# Fitting a minibinder to an archaeal ACT domain-containing protein

The binder covers a surface of strands, flanked by helices and loops, on an ACT domain-containing protein from Archaea. This target surface mixes aromatic and aliphatic side chains with polar and charged ones. The binder is a 64-residue miniprotein that meets it with an N-terminal loop, a helix and three strands.

Target sequence: MEKSYIIKQISIFSENRPGRLAAIASALRDAKINIFAFSIAEANGFGVVRALVDRPEDAHRTLTDLGFRVSFTEVIGVKMRDEPGGLSEIASVLGDAGVNIEYAYAYSGKDGAVLIVRVDQVEDAVRQLLDHGGELLKASLFR

Starting binder sequence: MPDPADIDEIRREEFDTLEEAFDRMPEALYYLNRQPGVVIVVIGVDPYDGKYHLIVLIFFEKEN

This is the structural model for those sequences.
């Protein structure tokens, strides 16, 4: 079932000012919420912090209560080879299926590389990636 | 995953197409994570103002 692989990302909108990342990190830490991955996007004077956490509903409440603007965004986590060519395999599967990638972020750790993608058709993306042998992160890791 | 407050370096690049940025992501991820003293690299690609912004977050090994 495709829903098993659709991850609830938190997106935190704030003005780009000193200490905003520290404030977000401190708030999540104080609430005992683990951050598995995060990324930053910037636009003219404003920024978006994107995070995958173990308790997204609690994170949303905690950060909103502190005055941050927070929303949920559906994303997919895909394991990829930590070597040249790994991402192009994923992009080709999605592109051939007509799935548009809106943004992505990737990180590499001891367990290999992970690509987080925001797409326009999440259920189609999950199906296509699984049909082509993709290894996806389970959404239950982020609930 | 390191704490967002502990980012040591942020690098930015711009590309005209998503494909160019995506070609850059795996090379940067592979290369940077193998540099001495680098613990984790996070690379994001986002559309902005008709371009694609690649933003690299770098965390260095810490001395106790």
């Amino acid at each position: 079932m495709e829903k098993s692989y659709i991850i609830k990302q938190i997106s935190i909108f704030s003005e780009n000012r000193p200490g905003r990342l520290a404030a977000i990190a401190s708030a999540l830490r104080d609430a005992k919420i683990n951050i598995f991955a995060f990324s930053i996007a910037e636009a003219n004077g404003f920024g978006v912090v994107r995070a995958l956490v173990d308790r997204p509903e609690d994170a949303h409440r905690t950060l909103t209560d502190l005055g941050f603007r927070v929303s949920f965004t559906e994303v997919i986590g895909v394991k990829m080879r930590d070597e040249p060519g790994g991402l192009s395999e994923i992009a080709s599967v999605l592109g051939d299926a007509g799935v548009n990638i809106e943004y992505a972020y990737a990180y590499s750790g001891k367990d290999g590389a992970v690509l987080i993608v925001r797409v326009d058709q999440v259920e189609d993306a999950v199906r296509q990636l699984l049909d082509h042998g993709g290894e996806l992160l389970k959404a239950s890791l982020f609930r | 995953m390191p704490d967002p407050a502990d980012i040591d370096e942020i690098r930015r690049e711009e590309f005209d197409t998503l494909e160019e940025a995506f070609d850059r992501m795996p090379e940067a991820l592979y290369y940077l994570n193998r540099q001495p003293g680098v613990v984790i690299v996070v690379i994001g690609v986002d559309p902005y103002d008709g371009k694609y912004h690649l933003i690299v977050l770098i965390f260095f090994e810490k001395e106790n």

Every statement about binding here, like every structure, comes from computation and not from measurement. Each variant is made from the template, meaning the best design so far, and compared with it. Replacements are always in the binder.

## The helix face

The variant F22L is predicted to underperform the template by a wide margin. The binder's Phe22 rests against a hydrophobic patch formed by target Leu87, Ile101 and Ala104. Leucine is also hydrophobic, but the variant cannot be placed reliably on the target, suggesting that this patch needs the larger, flatter ring.

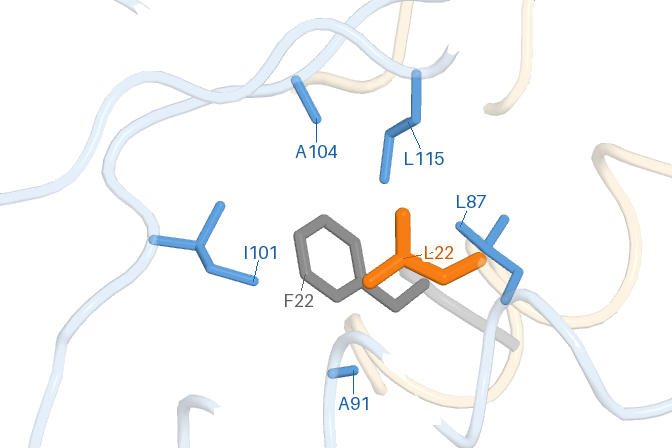
F22L is shown with the old side chain in gray, the new one in orange, and target residues including Leu87, Ile101 and Ala104 in blue. Each close-up shows one of several predicted models, with close polar atoms joined by dashes; the text goes by what most predictions agree on, which may be fewer bonds.

Once M25T is introduced, the binder is predicted to bind far more loosely. Its Met25 lies against target Leu87, Tyr105 and Ala106, whereas threonine yields no dependable model of the complex. A hydroxyl group is probably costly to bury in these largely nonpolar surroundings.

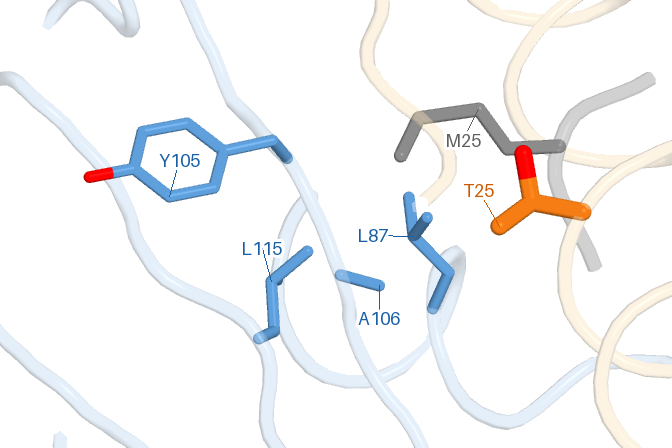
M25T is shown beside target Leu87, Tyr105, Ala106 and Leu115.

It seems that Y30K/R34H, placed in the template, is strongly unfavorable to predicted binding. The binder's Tyr30 meets target Glu83 and Pro84, and its Arg34 forms a salt bridge with target Asp82. Lysine might appear to suit this acidic loop, but the variant's position is uncertain. Losing the ring, the arginine's charge or both could be responsible.

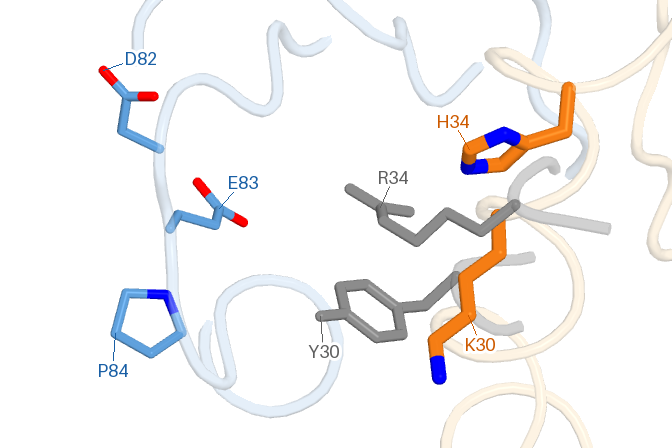
Y30K/R34H is shown with target Asp82, Glu83 and Pro84.

## The paired strand and its surroundings

With D3Q/I43M, the binder is expected to bind much less readily. In the template, Asp3 forms a salt bridge with target Arg29, and the backbone of Ile43 hydrogen-bonds to that of target Ala106. Glutamine removes the charge while methionine lengthens the strand's side chain. No trustworthy complex emerges, and the two effects cannot be separated.

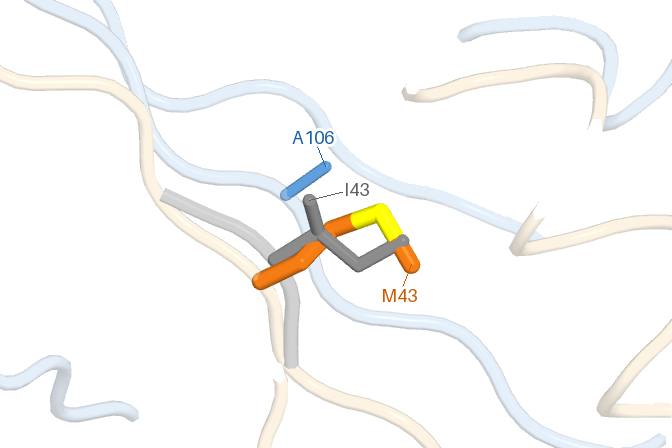
I43M is shown next to target Ala106.

I43A outperforms the template in the prediction and becomes the new template. The backbone hydrogen bond to target Ala106 persists, as it requires no particular side chain. Binder Met25 loses contact with target Ala106, and binder Leu29 with target Tyr107, so the contacts do not explain the gain. Perhaps a small side chain lets the strands pair with less crowding.

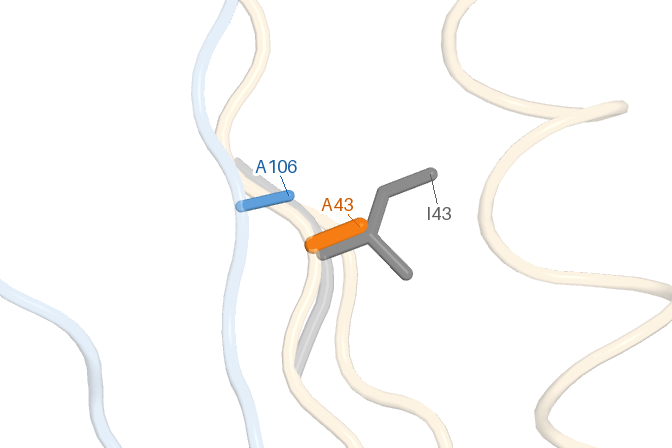
I43A is shown next to target Ala106.

Once L29K/F59K is made, modelled binding is far looser. The template's Leu29 only grazes target Met80, Asp82, Ala106 and Ser108, while its Phe59 lies against target Phe38. The variant has no well-defined placement, possibly because one or both lysines bring charge onto nonpolar surface.

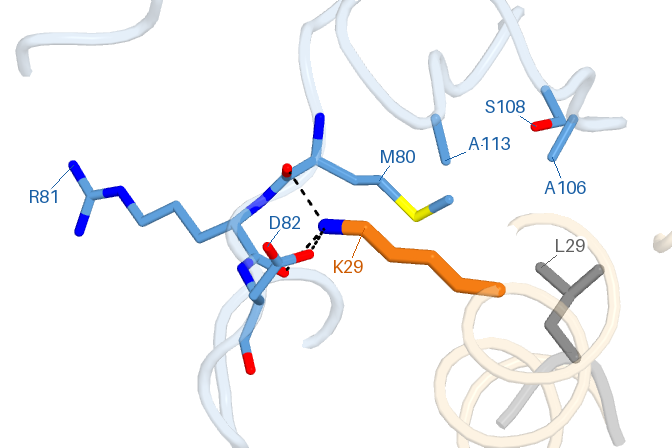
L29K is shown among target residues including Met80, Asp82, Ala106 and Ser108.

M1W/A43N appears highly unfavorable to computed binding. The binder's Met1 fits against target Phe36, Ala37, Phe38 and Tyr107, and its Ala43 pairs with the backbone of target Ala106. Both replacements add bulk, and asparagine adds polarity. Either might disrupt the fit, but the modelled complex is too uncertain to show how.

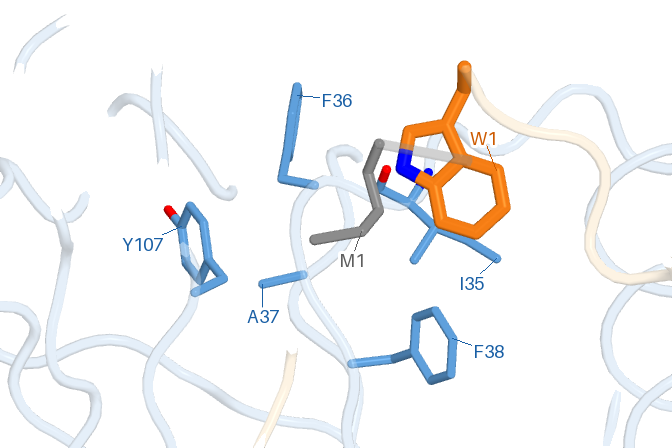
M1W is shown near target Phe36, Phe38 and Tyr107, with the variant laid onto the template's pose.

Carrying V39E, the binder is expected to bind about as before, and the template keeps Val39. Neither valine nor glutamate makes a lasting contact with the target here, which probably explains why the added charge is tolerated.

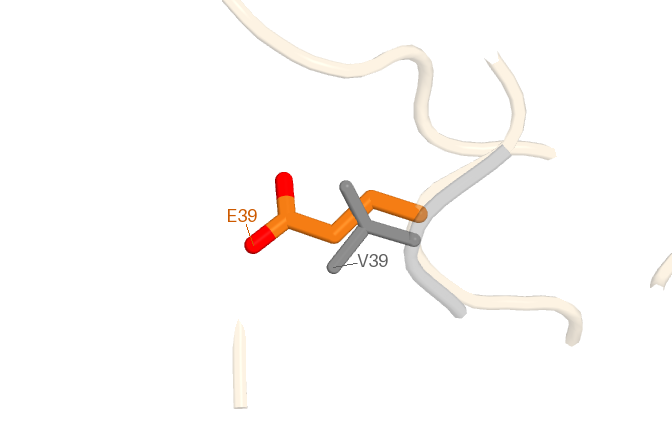
V39E is shown with no target residue close enough to be drawn.

F22N/I40K is predicted to fall far short of the template. Asparagine removes the binder's ring from target Leu87, Ile101 and Ala104, while lysine replaces an isoleucine that only brushes target Ser108. No reliable arrangement is found. The result agrees with F22L, although the lysine may also contribute.

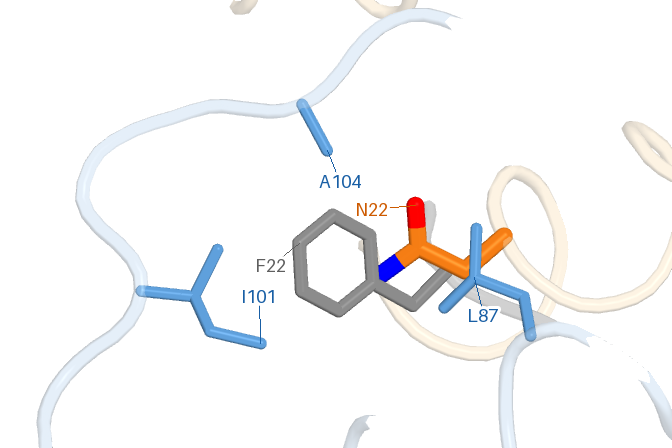
F22N is shown with target Leu87, Ile101 and Ala104.

## The hydrophobic patches and the nearby salt bridge

Once M25V/D46E is introduced, the binder is predicted to bind more tightly, and both replacements join Ala43 in the template. Binder Val25 keeps methionine's contact with target Leu87. Binder Glu46 keeps aspartate's contact with target Ala41 and its salt bridge to Arg50, and also reaches target Tyr103. Elsewhere, binder Asp23 gains a hydrogen bond to target Ser88. Valine resembles threonine in shape but is wholly nonpolar, which may suit the site, although this comparison alone cannot credit either replacement.

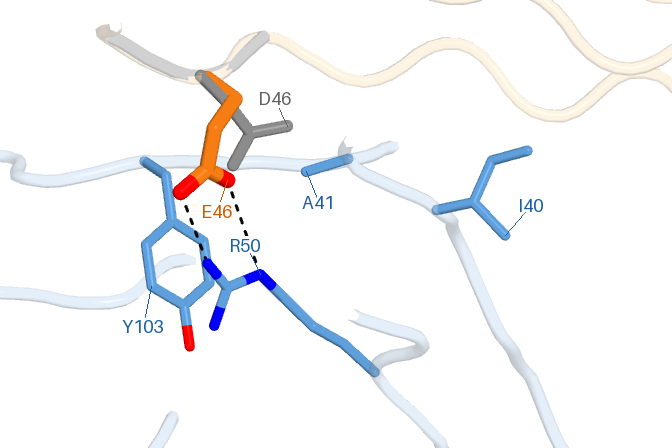
D46E is shown with target Ile40, Ala41, Arg50 and Tyr103.

It seems that M1Q/P4V is very unfavorable to predicted binding. The template's Met1 sits in the aromatic patch around target Phe36 and Tyr107, and its Pro4 touches target Leu21 and Phe38. The variant cannot be positioned with confidence. Glutamine's polarity, or the loss of proline's rigidity, may unsettle the binder's N-terminal loop.

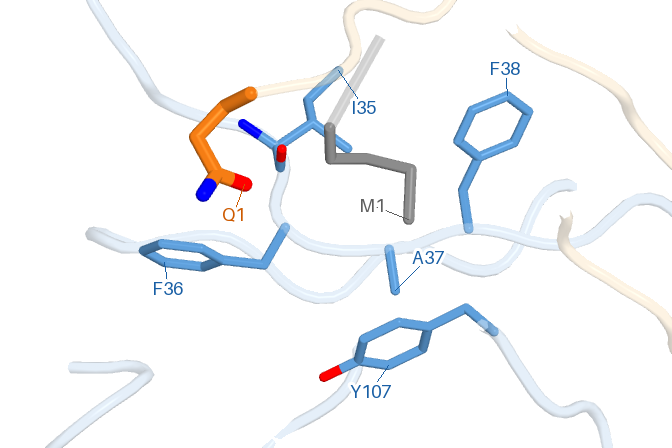
M1Q is shown with target Ile35, Phe36, Ala37, Phe38 and Tyr107.

With A5W/L29Y, the binder is expected to bind far less readily. Its Ala5 only skims the target helix bearing Ala22 and Ala25, while its Leu29 now lies against target Ala106, Tyr107 and Ser108. The variant gives no dependable complex, and one or both sites may lack room for an aromatic ring.

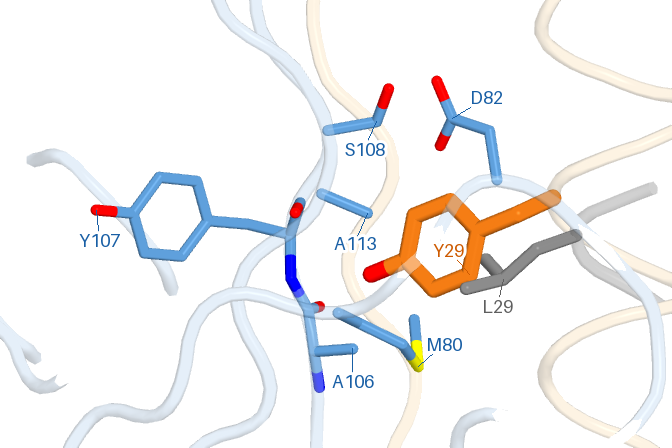
L29Y is shown among target residues including Ala106, Tyr107 and Ser108.

L29K/F59V is computed to underperform the template severely, and its placement is again unresolved. Lysine puts a charge where leucine meets target Ala106, Tyr107 and Ser108, and valine removes the ring that meets target Phe38. Keeping binder position 59 nonpolar thus fails to rescue a design with Lys29, but neither replacement is tested alone.

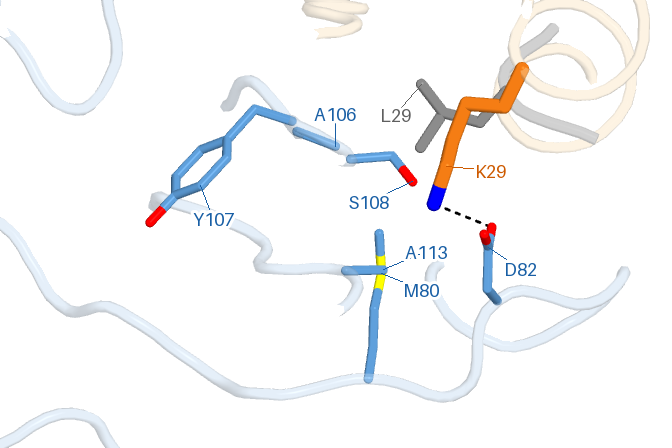
L29K is shown among target residues including Met80, Ala106, Tyr107 and Ser108.

Once A43I restores the starting residue, predicted binding is much looser. The backbone hydrogen bond to target Ala106 survives, but binder Leu29 loses that same partner. The binder's N-terminal loop also gains contact with target Ile35 while losing target Tyr107 and Ala25. The branched side chain plausibly changes how the whole binder sits, in keeping with I43A.

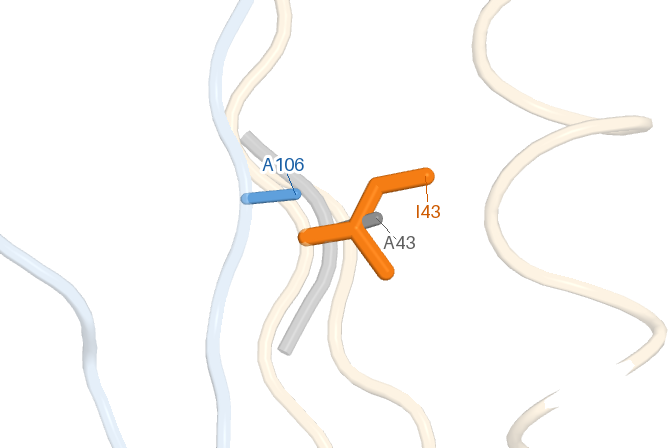
A43I is shown next to target Ala106.

N33S/E46I, placed in the template, seems strongly unfavorable to modelled binding. Binder Asn33 makes only glancing contact with target Ser108 and Gly109, whereas binder Glu46 pairs with target Arg50. Isoleucine cannot form that salt bridge, which offers a likely cause, though the second replacement and an unreliable model leave the matter open.

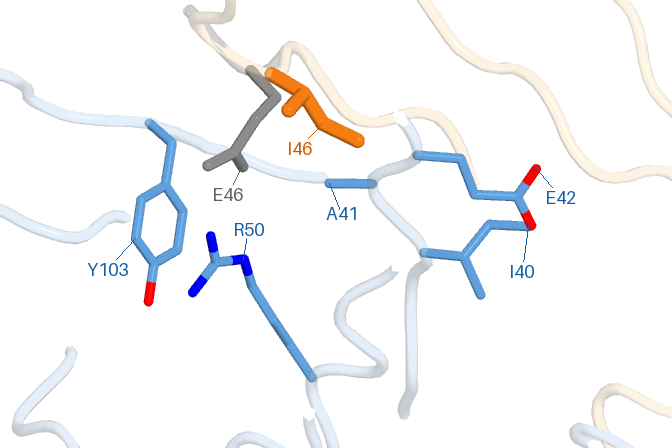
E46I is shown near target Ala41, Arg50 and Tyr103, with the variant laid onto the template's pose.

## The target loops and neighboring sites

Bearing P26L, the binder is expected to bind less readily. Its Pro26 touches target Glu83 and Leu87, while leucine reaches target Met80, Pro84 and Leu87. However, binder Asp23 loses its hydrogen bond to target Ser88, and binder Tyr30 leaves target Asp82. The larger side chain may gain local packing at its neighbors' expense.

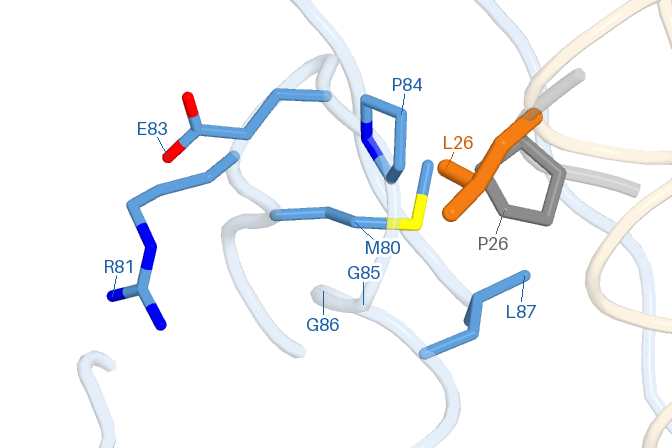
P26L is shown among target residues including Met80, Glu83, Pro84 and Leu87.

Y48E is predicted to underperform the template. Binder Tyr48 lies against target Ala43 and Asn44 and hydrogen-bonds to the latter, while glutamate keeps only the alanine contact. A backbone hydrogen bond between binder Val41 and target Ser108 also disappears. Loss of the ring may be compounded by repulsion from target Glu42.

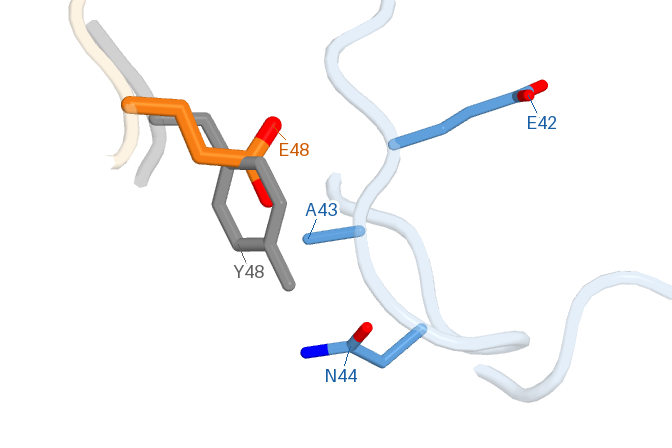
Y48E is shown with target Glu42, Ala43 and Asn44.

Once V39E/E46D is made, the binder is predicted to bind more tightly, and this variant becomes the template. Binder Glu39 has no persistent target partner. Binder Asp46 gives up target Tyr103 but retains Ala41 and the salt bridge to Arg50. Binder Phe22 gains target Ala91, and binder Tyr48 and Ile55 gain target Glu42, although the hydrogen bonds from binder Val41 to target Ser108 and from binder Tyr48 to target Asn44 are lost.

V39E alone makes little difference on an earlier template, so the shorter acid may be the useful change. The present design also differs from that V39E variant only by M25V, which points to valine as the helpful half of M25V/D46E.

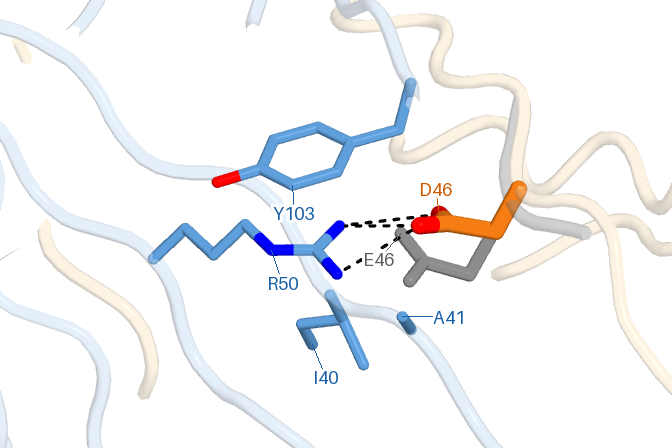
E46D is shown with target Ile40, Ala41, Arg50 and Tyr103.

It seems that F22L/V25M is highly unfavorable to predicted binding. Binder Leu22 keeps only target Leu87, losing the ring's contacts with Ala91, Ile101 and Ala104. Binder Met25 touches target Ala104 as well as Leu87, but the hydrogen bond from binder Asp23 to target Ser88 is lost. An underfilled patch would agree with F22L alone, though methionine may share the cost.

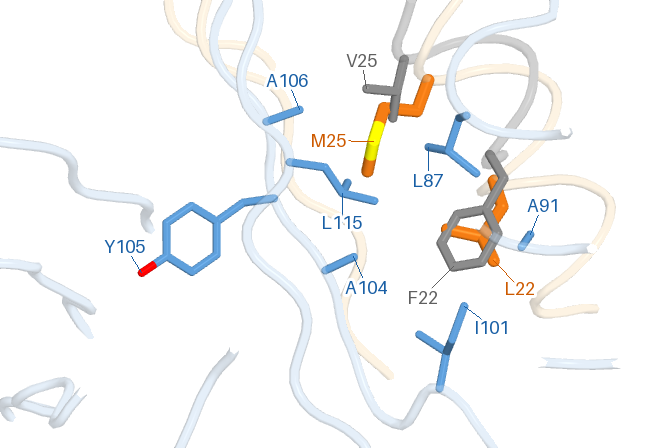
F22L/V25M is shown among target residues including Leu87, Ala91, Ile101 and Ala104.

## The whole interface

The best design overall carries M25V/V39E/I43A, with Asp46 as in the starting sequence. It is predicted to bind far better than the starting design, and its interface is modelled with confidence.

Final binder sequence: MPDPADIDEIRREEFDTLEEAFDRVPEALYYLNRQPGVEIVVAGVDPYDGKYHLIVLIFFEKEN

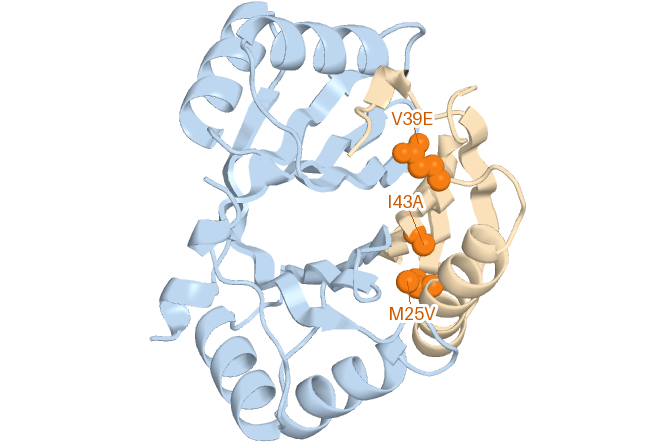
The final complex is shown with the target in pale blue, the binder in pale orange and the side chains that differ from the start as orange spheres.

The predictions favor a binder strand whose backbone pairs with target Ala106 and Ala104 through positions 43 and 45, with a small alanine at 43. On the binder's helix, they favor phenylalanine at 22 to cover the patch around target Leu87, a compact nonpolar valine at 25 and proline at 26. Farther along the binder's strand, they favor tyrosine at 48 and an acid at 46, probably aspartate, facing target Arg50. Binder position 39 accepts either valine or glutamate.

Evidence from paired replacements is less specific, but it supports keeping the binder's Met1, Pro4, Leu29 and Phe59 as nonpolar cover for the region around target Phe36, Phe38 and Tyr107. It likewise supports binder Asp3 opposite target Arg29, and retaining binder Tyr30 and Arg34. The changes to avoid, according to the predictions, are added bulk at binder positions 43 and 26, loss of the rings at 22 and 48, and polar or charged groups on the target's hydrophobic patches.